# Reading an acidic, methionine-centered site on a thioredoxin family protein

## The surface and the starting antibody

This site sets a mixed problem. Acidic side chains sit beside small and greasy ones, so a binder has to satisfy negative charge and bury nonpolar surface with neighboring residues. The target is a thioredoxin family protein from the Telluria group, and the sequence shown may be one domain of it. The binder is an antibody Fv.

Target sequence: MNDTIETGFGPTFYHDGCSTCLQIADIFGRLMPGLAIVDLSKDAARIAEAEMLGVSVLPCLVADGEVLPVSQHSMLSELAEGAH

Starting heavy and light chains: VH: DVQLQESGPSLVKPSQTLSLTCSVTGDSITSSAWSWIRKFPGNRLEYMGYVNSEGGAKYNPSLKSRISITRDTSKNQYYLDLNSVTTEDTATYYCANLLLKYWGQGTLVTVSA VL: DIVLTQSPATLSVTPGNSVSLSCRASQSIDERLHWYQQKSHESPRLLIKYASTLLSGIPSRFSGSGSGTDFTLSINSVETEDFGMYFCQQRNNGRVTFGGGTKLEIK

Binder residues carry the prefix H: or L:, target residues carry none, and numbering simply runs along each chain. Every structure here is a model, and every gain, loss or tie is a computed estimate, not a measurement.

The helix residues A45, A48, E49, E51 and M52 form the center of the site, with F9, L53 and G54 in nearby loops. In the starting model, H:Y50 and H:N52 hydrogen-bond to E49, while H:L98 and H:L99 cover A48 and M52. On the light chain, L:Y50 hydrogen-bonds to E51, L:R91 forms a salt bridge with it, and L:V96 rests against M52. H:E54 is a blemish, since it lies near D43, which has the same charge.

## Heavy-chain loops around A45, E49 and F9

The first mutant carries H:D27S/H:S32T. Taken together, the changes appear binding-neutral by prediction, and the running best stays the starting design. Both positions are in CDR-H1, at the margin. H:D27 only grazes H84, and H:S27 has no lasting contact. H:T32 keeps the light touch on A45 and adds one on A48. Such slight contacts probably carry little weight.

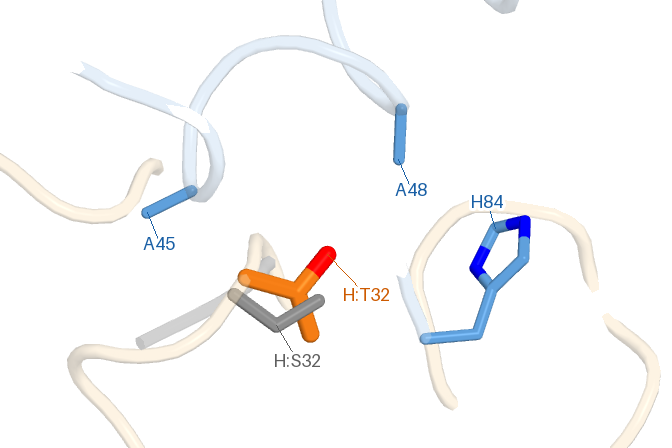
H:S32T beside A45, A48 and H84, with the old side chain gray, the new one orange and the target's residues blue. In every panel, a dashed line is a polar contact in that particular model; the text counts only contacts that most of the models share.

Flag on H:N52Y/L:N93Y: possible affinity loss, predicted to be large, so the starting design stays. H:N52 in CDR-H2 hydrogen-bonds to E49 and touches F9; L:N93 in CDR-L3 lies lightly against M52, L53 and G54. The mutant's model is too uncertain to show what replaces these contacts. Tyrosine is much larger than asparagine, so crowding is a plausible inference, but the pair cannot be separated.

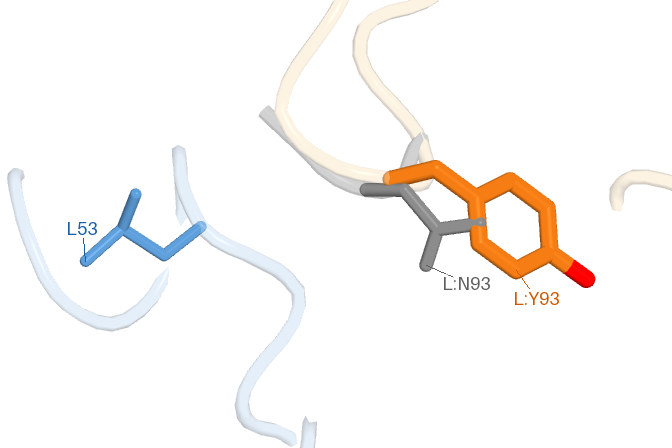
L:N93Y near L53, with the mutant laid onto the earlier design's pose.

Predicted binding under H:S32H/H:L99F is strongly impaired, and the running best is unchanged. H:S32 makes only light contact with A45, whereas H:L99 in CDR-H3 lies against A48, E51 and M52. Phenylalanine is bulkier than leucine and may not fit there. That is an inference, because the new contacts cannot be read reliably and histidine arrives at the same time.

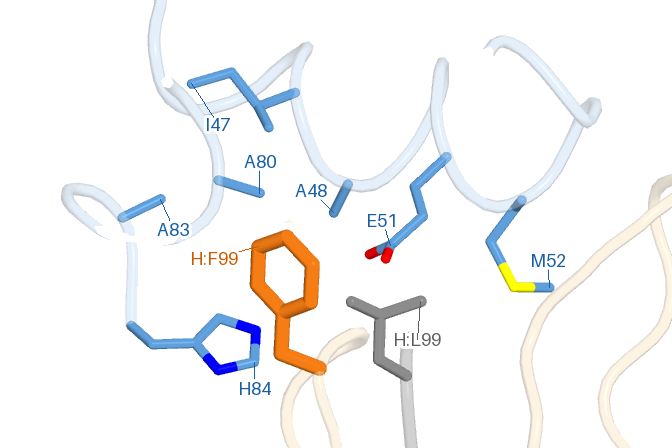
H:L99F near A48, E51, M52 and neighboring target residues.

Mutant H:S31A/H:N52I/H:K58Y, set against the running best, is predicted to be far worse and is not kept. H:S31 is a marginal contact near A45 and H84. H:N52 holds E49, and H:K58 lies along E6. Isoleucine cannot make the side-chain hydrogen bond that asparagine offers E49, and tyrosine lacks lysine's positive charge beside E6. Either loss could contribute, though the mutant has no dependable model and the three changes are not isolated.

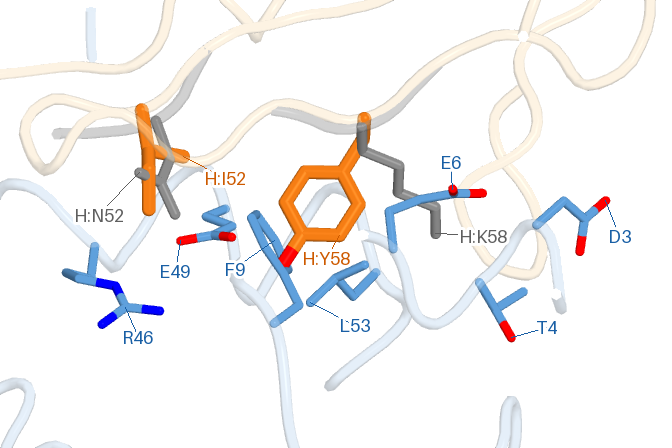
H:K58Y and H:N52I near E6, F9, E49 and L53, with the mutant laid onto the earlier design's pose.

## The light chain at E51 and M52

Comment attached to L:Y50L: it seems to hurt binding in the prediction, and the starting design remains the reference. This is a single change, so the effect belongs to this position. L:Y50 in CDR-L2 hydrogen-bonds to E51 and lies against it. Leucine has no polar side-chain group to offer that acid, which probably explains the loss, even though its own placement is unclear.

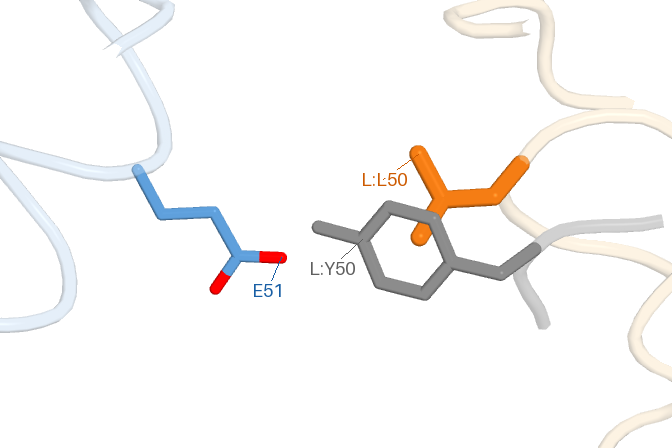
L:Y50L facing E51.

Taken together, H:S31T/L:V96W appear to disfavor binding by prediction, and the starting design stands. H:S31 sits at the edge near A45 and H84, while L:V96 in CDR-L3 lies against M52. Tryptophan is far larger than valine and may crowd this spot, but the model is unreliable and the pair leaves the cause open.

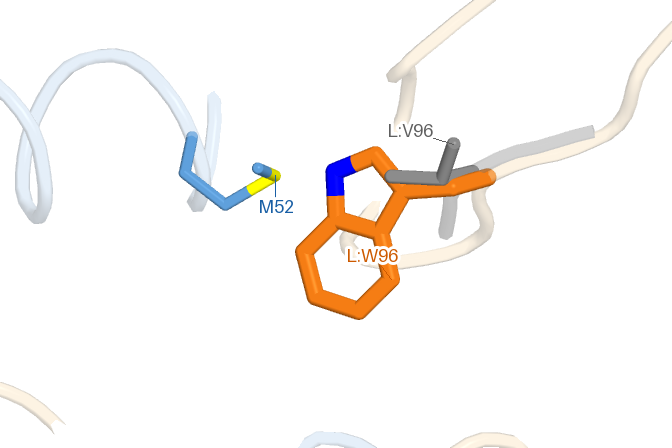
L:V96W beside M52, with the mutant laid onto the earlier design's pose.

## Heavy CDR3 over A48 and M52, with light CDR3 alongside

Flag on H:L98I: possible affinity gain, by prediction, and this mutant becomes the running best. H:L98 sits in CDR-H3 over A48, E49 and M52, and isoleucine covers the same three residues. The two side chains are equally greasy and differ in branching, so the listed contacts do not explain the improvement.

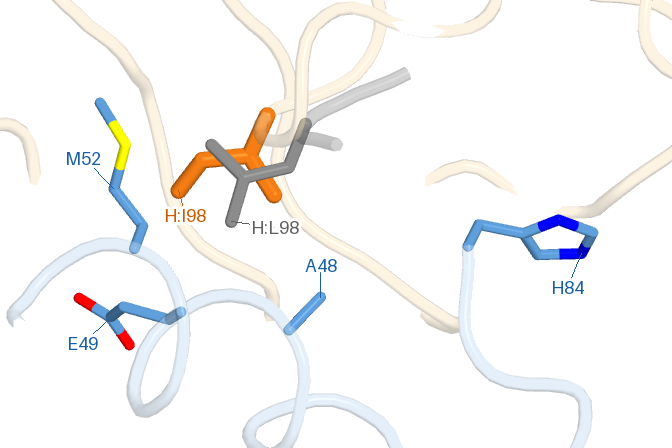
H:L98I over A48, E49 and M52, with H84 nearby.

Predicted binding under L:N92M is impaired, so the design with H:I98 is retained. L:N92 in CDR-L3 makes only a faint contact with L53, and methionine makes no lasting one. Its neighbor L:N93 also loses its contact with G65. The longer, nonpolar side chain may disturb the loop, a cost larger than the residue's own small contact would suggest.

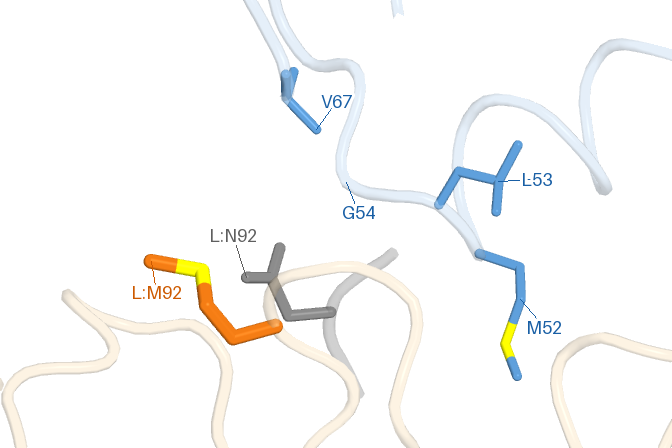
L:N92M near M52, L53, G54 and V67.

Mutant H:S53V/H:L99W/L:R91K, set against the running best, is predicted to be far worse and is dropped. H:S53 touches A45, H:L99 covers A48, E51 and M52, and L:R91 reaches both E51 and M52. Lysine keeps the positive charge, so charge alone is an unlikely culprit. Tryptophan is much larger than leucine and could overfill its place, but no trustworthy model or single change confirms this.

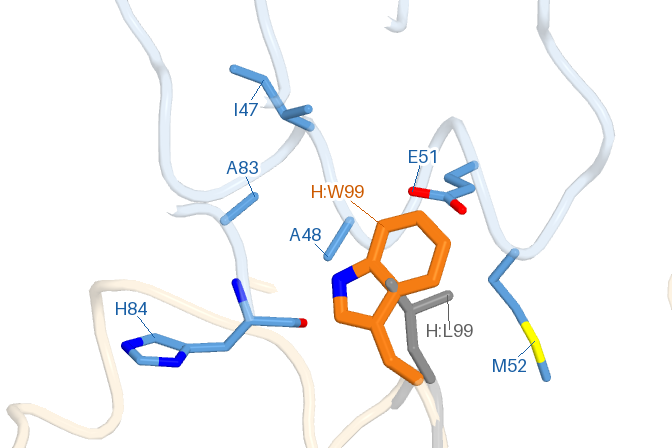
H:L99W near A48, E51, M52 and neighboring target residues, with the mutant laid onto the earlier design's pose.

## Heavy CDR2 and the end of heavy CDR3

Comment attached to H:G56N/H:Y59L/H:L100F: the set seems to help binding in the prediction, and it joins H:I98 in the running best. In CDR-H2, H:G56 has no settled contact, while H:N56 rests on F9. H:Y59 brushes T4, I5 and E6, and H:L59 keeps only a slight touch on E6. In CDR-H3, H:L100 makes no steady contact, but H:F100 reaches M52. H:E54 also gains contact with R46. Added nonpolar cover on M52 is a reasonable inference for part of the gain, although the three shares are unknown.

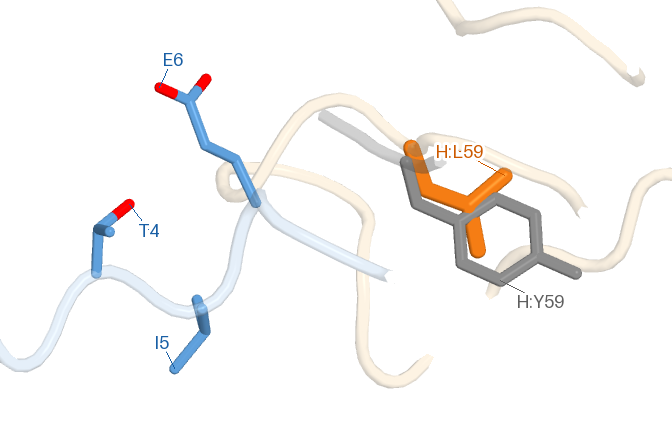
H:Y59L near T4, I5 and E6.

Taken on its own, H:I98L appears to disfavor binding by prediction, and H:I98 stays. Leucine still covers A48, E49 and M52, but the framework residue H:Y47 loses its contact with M52. Since the direct contacts match, the penalty may come from how the neighboring side chains settle. The preference for isoleucine now appears in both directions, in two backgrounds.

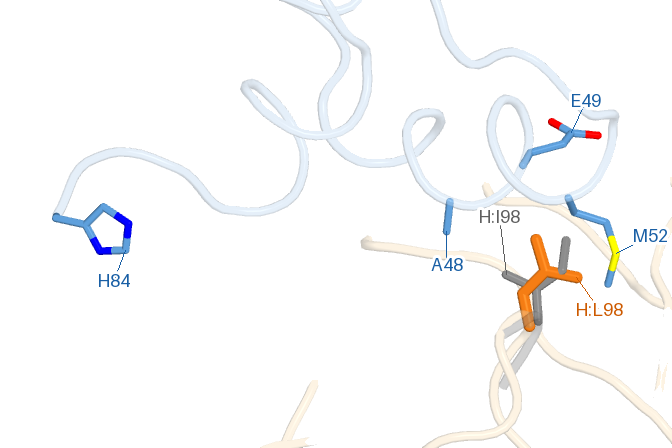
H:I98L over A48, E49 and M52, with H84 nearby.

Flag on H:L59Y/H:I98L/H:F100P: possible affinity loss, predicted to be large, and the running best stands. H:L98 keeps its three contacts, H:Y59 finds none that lasts, and H:P100 no longer reaches M52. Elsewhere H:Y50 loses its hydrogen bond to E49, H:S53 leaves A45 and H:E54 leaves R46. Proline lacks phenylalanine's aromatic surface, which fits the lost M52 contact, but the wider damage cannot be assigned to one change.

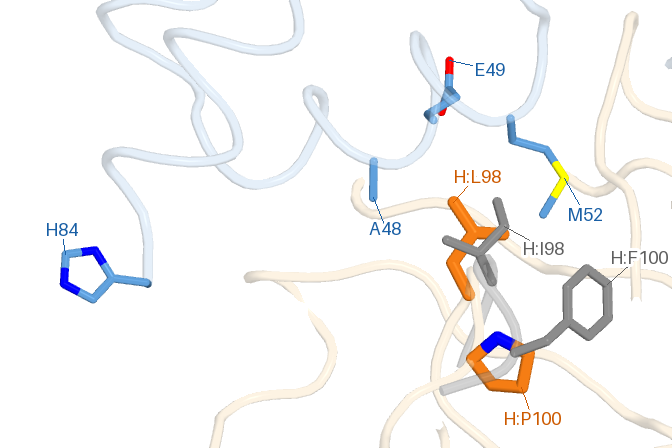
H:I98L and H:F100P near A48, E49, M52 and H84.

## Light CDR3 at L53, G65 and V67

Predicted binding under L:E31Q/L:N93L is improved, and both changes are carried forward. L:E31 in CDR-L1 has no steady contact, and neither does L:Q31. At L:93 the backbone-to-backbone hydrogen bond with L53 survives. The asparagine side chain's hydrogen bond to the backbone of G65 is given up, while leucine rests on G65, E66 and V67. Nonpolar contact with V67 probably helps, though L:E31Q is not tested separately. H:N56 also gains contact with T7.

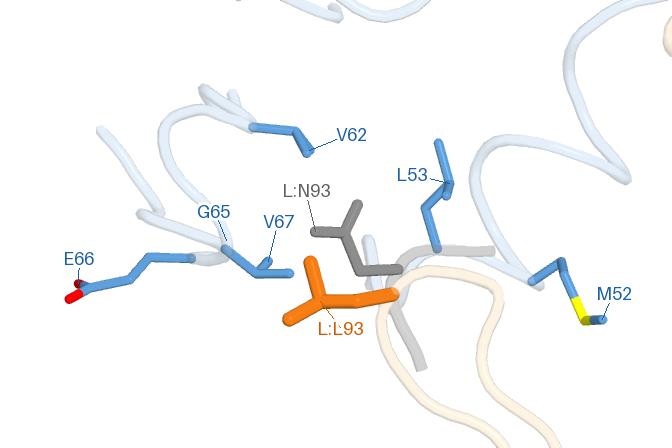
L:N93L near L53, G65, E66 and V67.

Mutant H:I98L/H:L99A/L:N92F, set against the running best, is predicted to be far worse and goes no further. H:L98 still covers A48, E49 and M52, but H:A99 only grazes A48 and H84. L:F92 gains contact with G54 and V67, and H:E54 gains a salt bridge with R46. Yet the whole pose shifts, and H:F100 loses M52 while H:N56 loses T7. Alanine is too small to cover what leucine covers, a likely contributor among three changes.

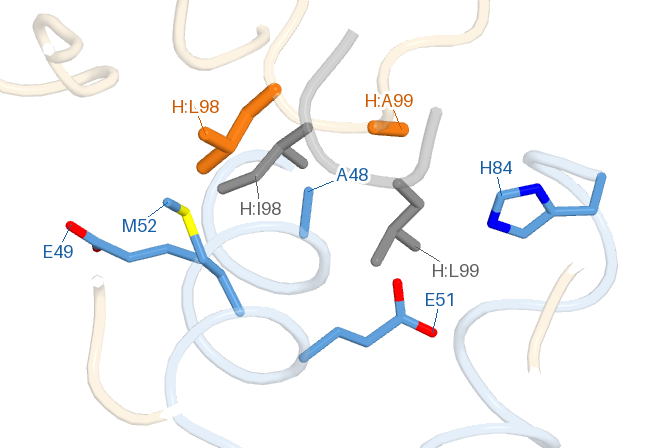
H:I98L and H:L99A near A48, E49, E51, M52 and H84.

## H:K58 beside F9 and L53

Comment attached to H:K58Y: it seems to hurt binding in the prediction, so lysine remains. In the running best, H:K58 lies against F9 and L53. Tyrosine keeps F9 but loses L53, and H:N56 loses T7. Tyrosine also gives up a positive charge on an acidic surface, which may add to the cost.

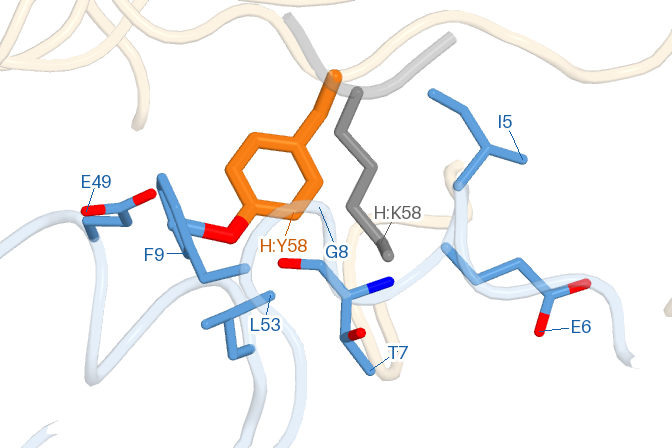
H:K58Y near E6, F9, E49, L53 and neighboring target residues.

## The overall best design

The overall best is the running best that came through this comparison. It carries H:G56N/H:Y59L/H:L98I/H:L100F and L:E31Q/L:N93L, and it is predicted to be far better than the starting design.

Final heavy and light chains: VH: DVQLQESGPSLVKPSQTLSLTCSVTGDSITSSAWSWIRKFPGNRLEYMGYVNSEGNAKLNPSLKSRISITRDTSKNQYYLDLNSVTTEDTATYYCANILFKYWGQGTLVTVSA VL: DIVLTQSPATLSVTPGNSVSLSCRASQSIDQRLHWYQQKSHESPRLLIKYASTLLSGIPSRFSGSGSGTDFTLSINSVETEDFGMYFCQQRNLGRVTFGGGTKLEIK

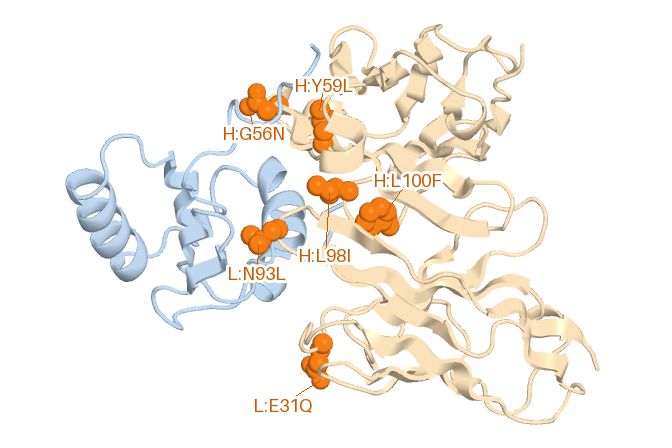
The whole final complex, with the target pale blue, the binder pale orange and the side chains that differ from the start shown as orange spheres.

## What this target wants from a binder

The predictions favor a greasy CDR-H3 over A48 and M52. Isoleucine at H:98 has the clearest support. Leucine at H:99 is favored more tentatively: phenylalanine, tryptophan and alanine all appear in much weaker mutants, but always with other changes. An aromatic side chain at H:100 looks useful against M52, again without isolated proof.

Around the acids, the predictions favor polar partners. Tyrosine at L:50 suits E51, and its replacement by leucine is a clean single test. Keeping H:Y50 and H:N52 near E49 seems prudent, since tyrosine and isoleucine at H:52 both occur in far weaker combinations. Lysine at H:58 is preferred to tyrosine, alone and in company.

On the light chain, leucine at L:93 is favored for reaching V67, with its share still tied to L:E31Q. Asparagine at L:92 is preferred to methionine, and a small side chain at L:96 looks safer than tryptophan. The main things to avoid are bulk forced against M52, nonpolar replacements facing E49 or E51, and cutting back the CDR-H3 side chains that cover the helix. H:E54 still sits near D43 with like charge, and no change at that position has been tried.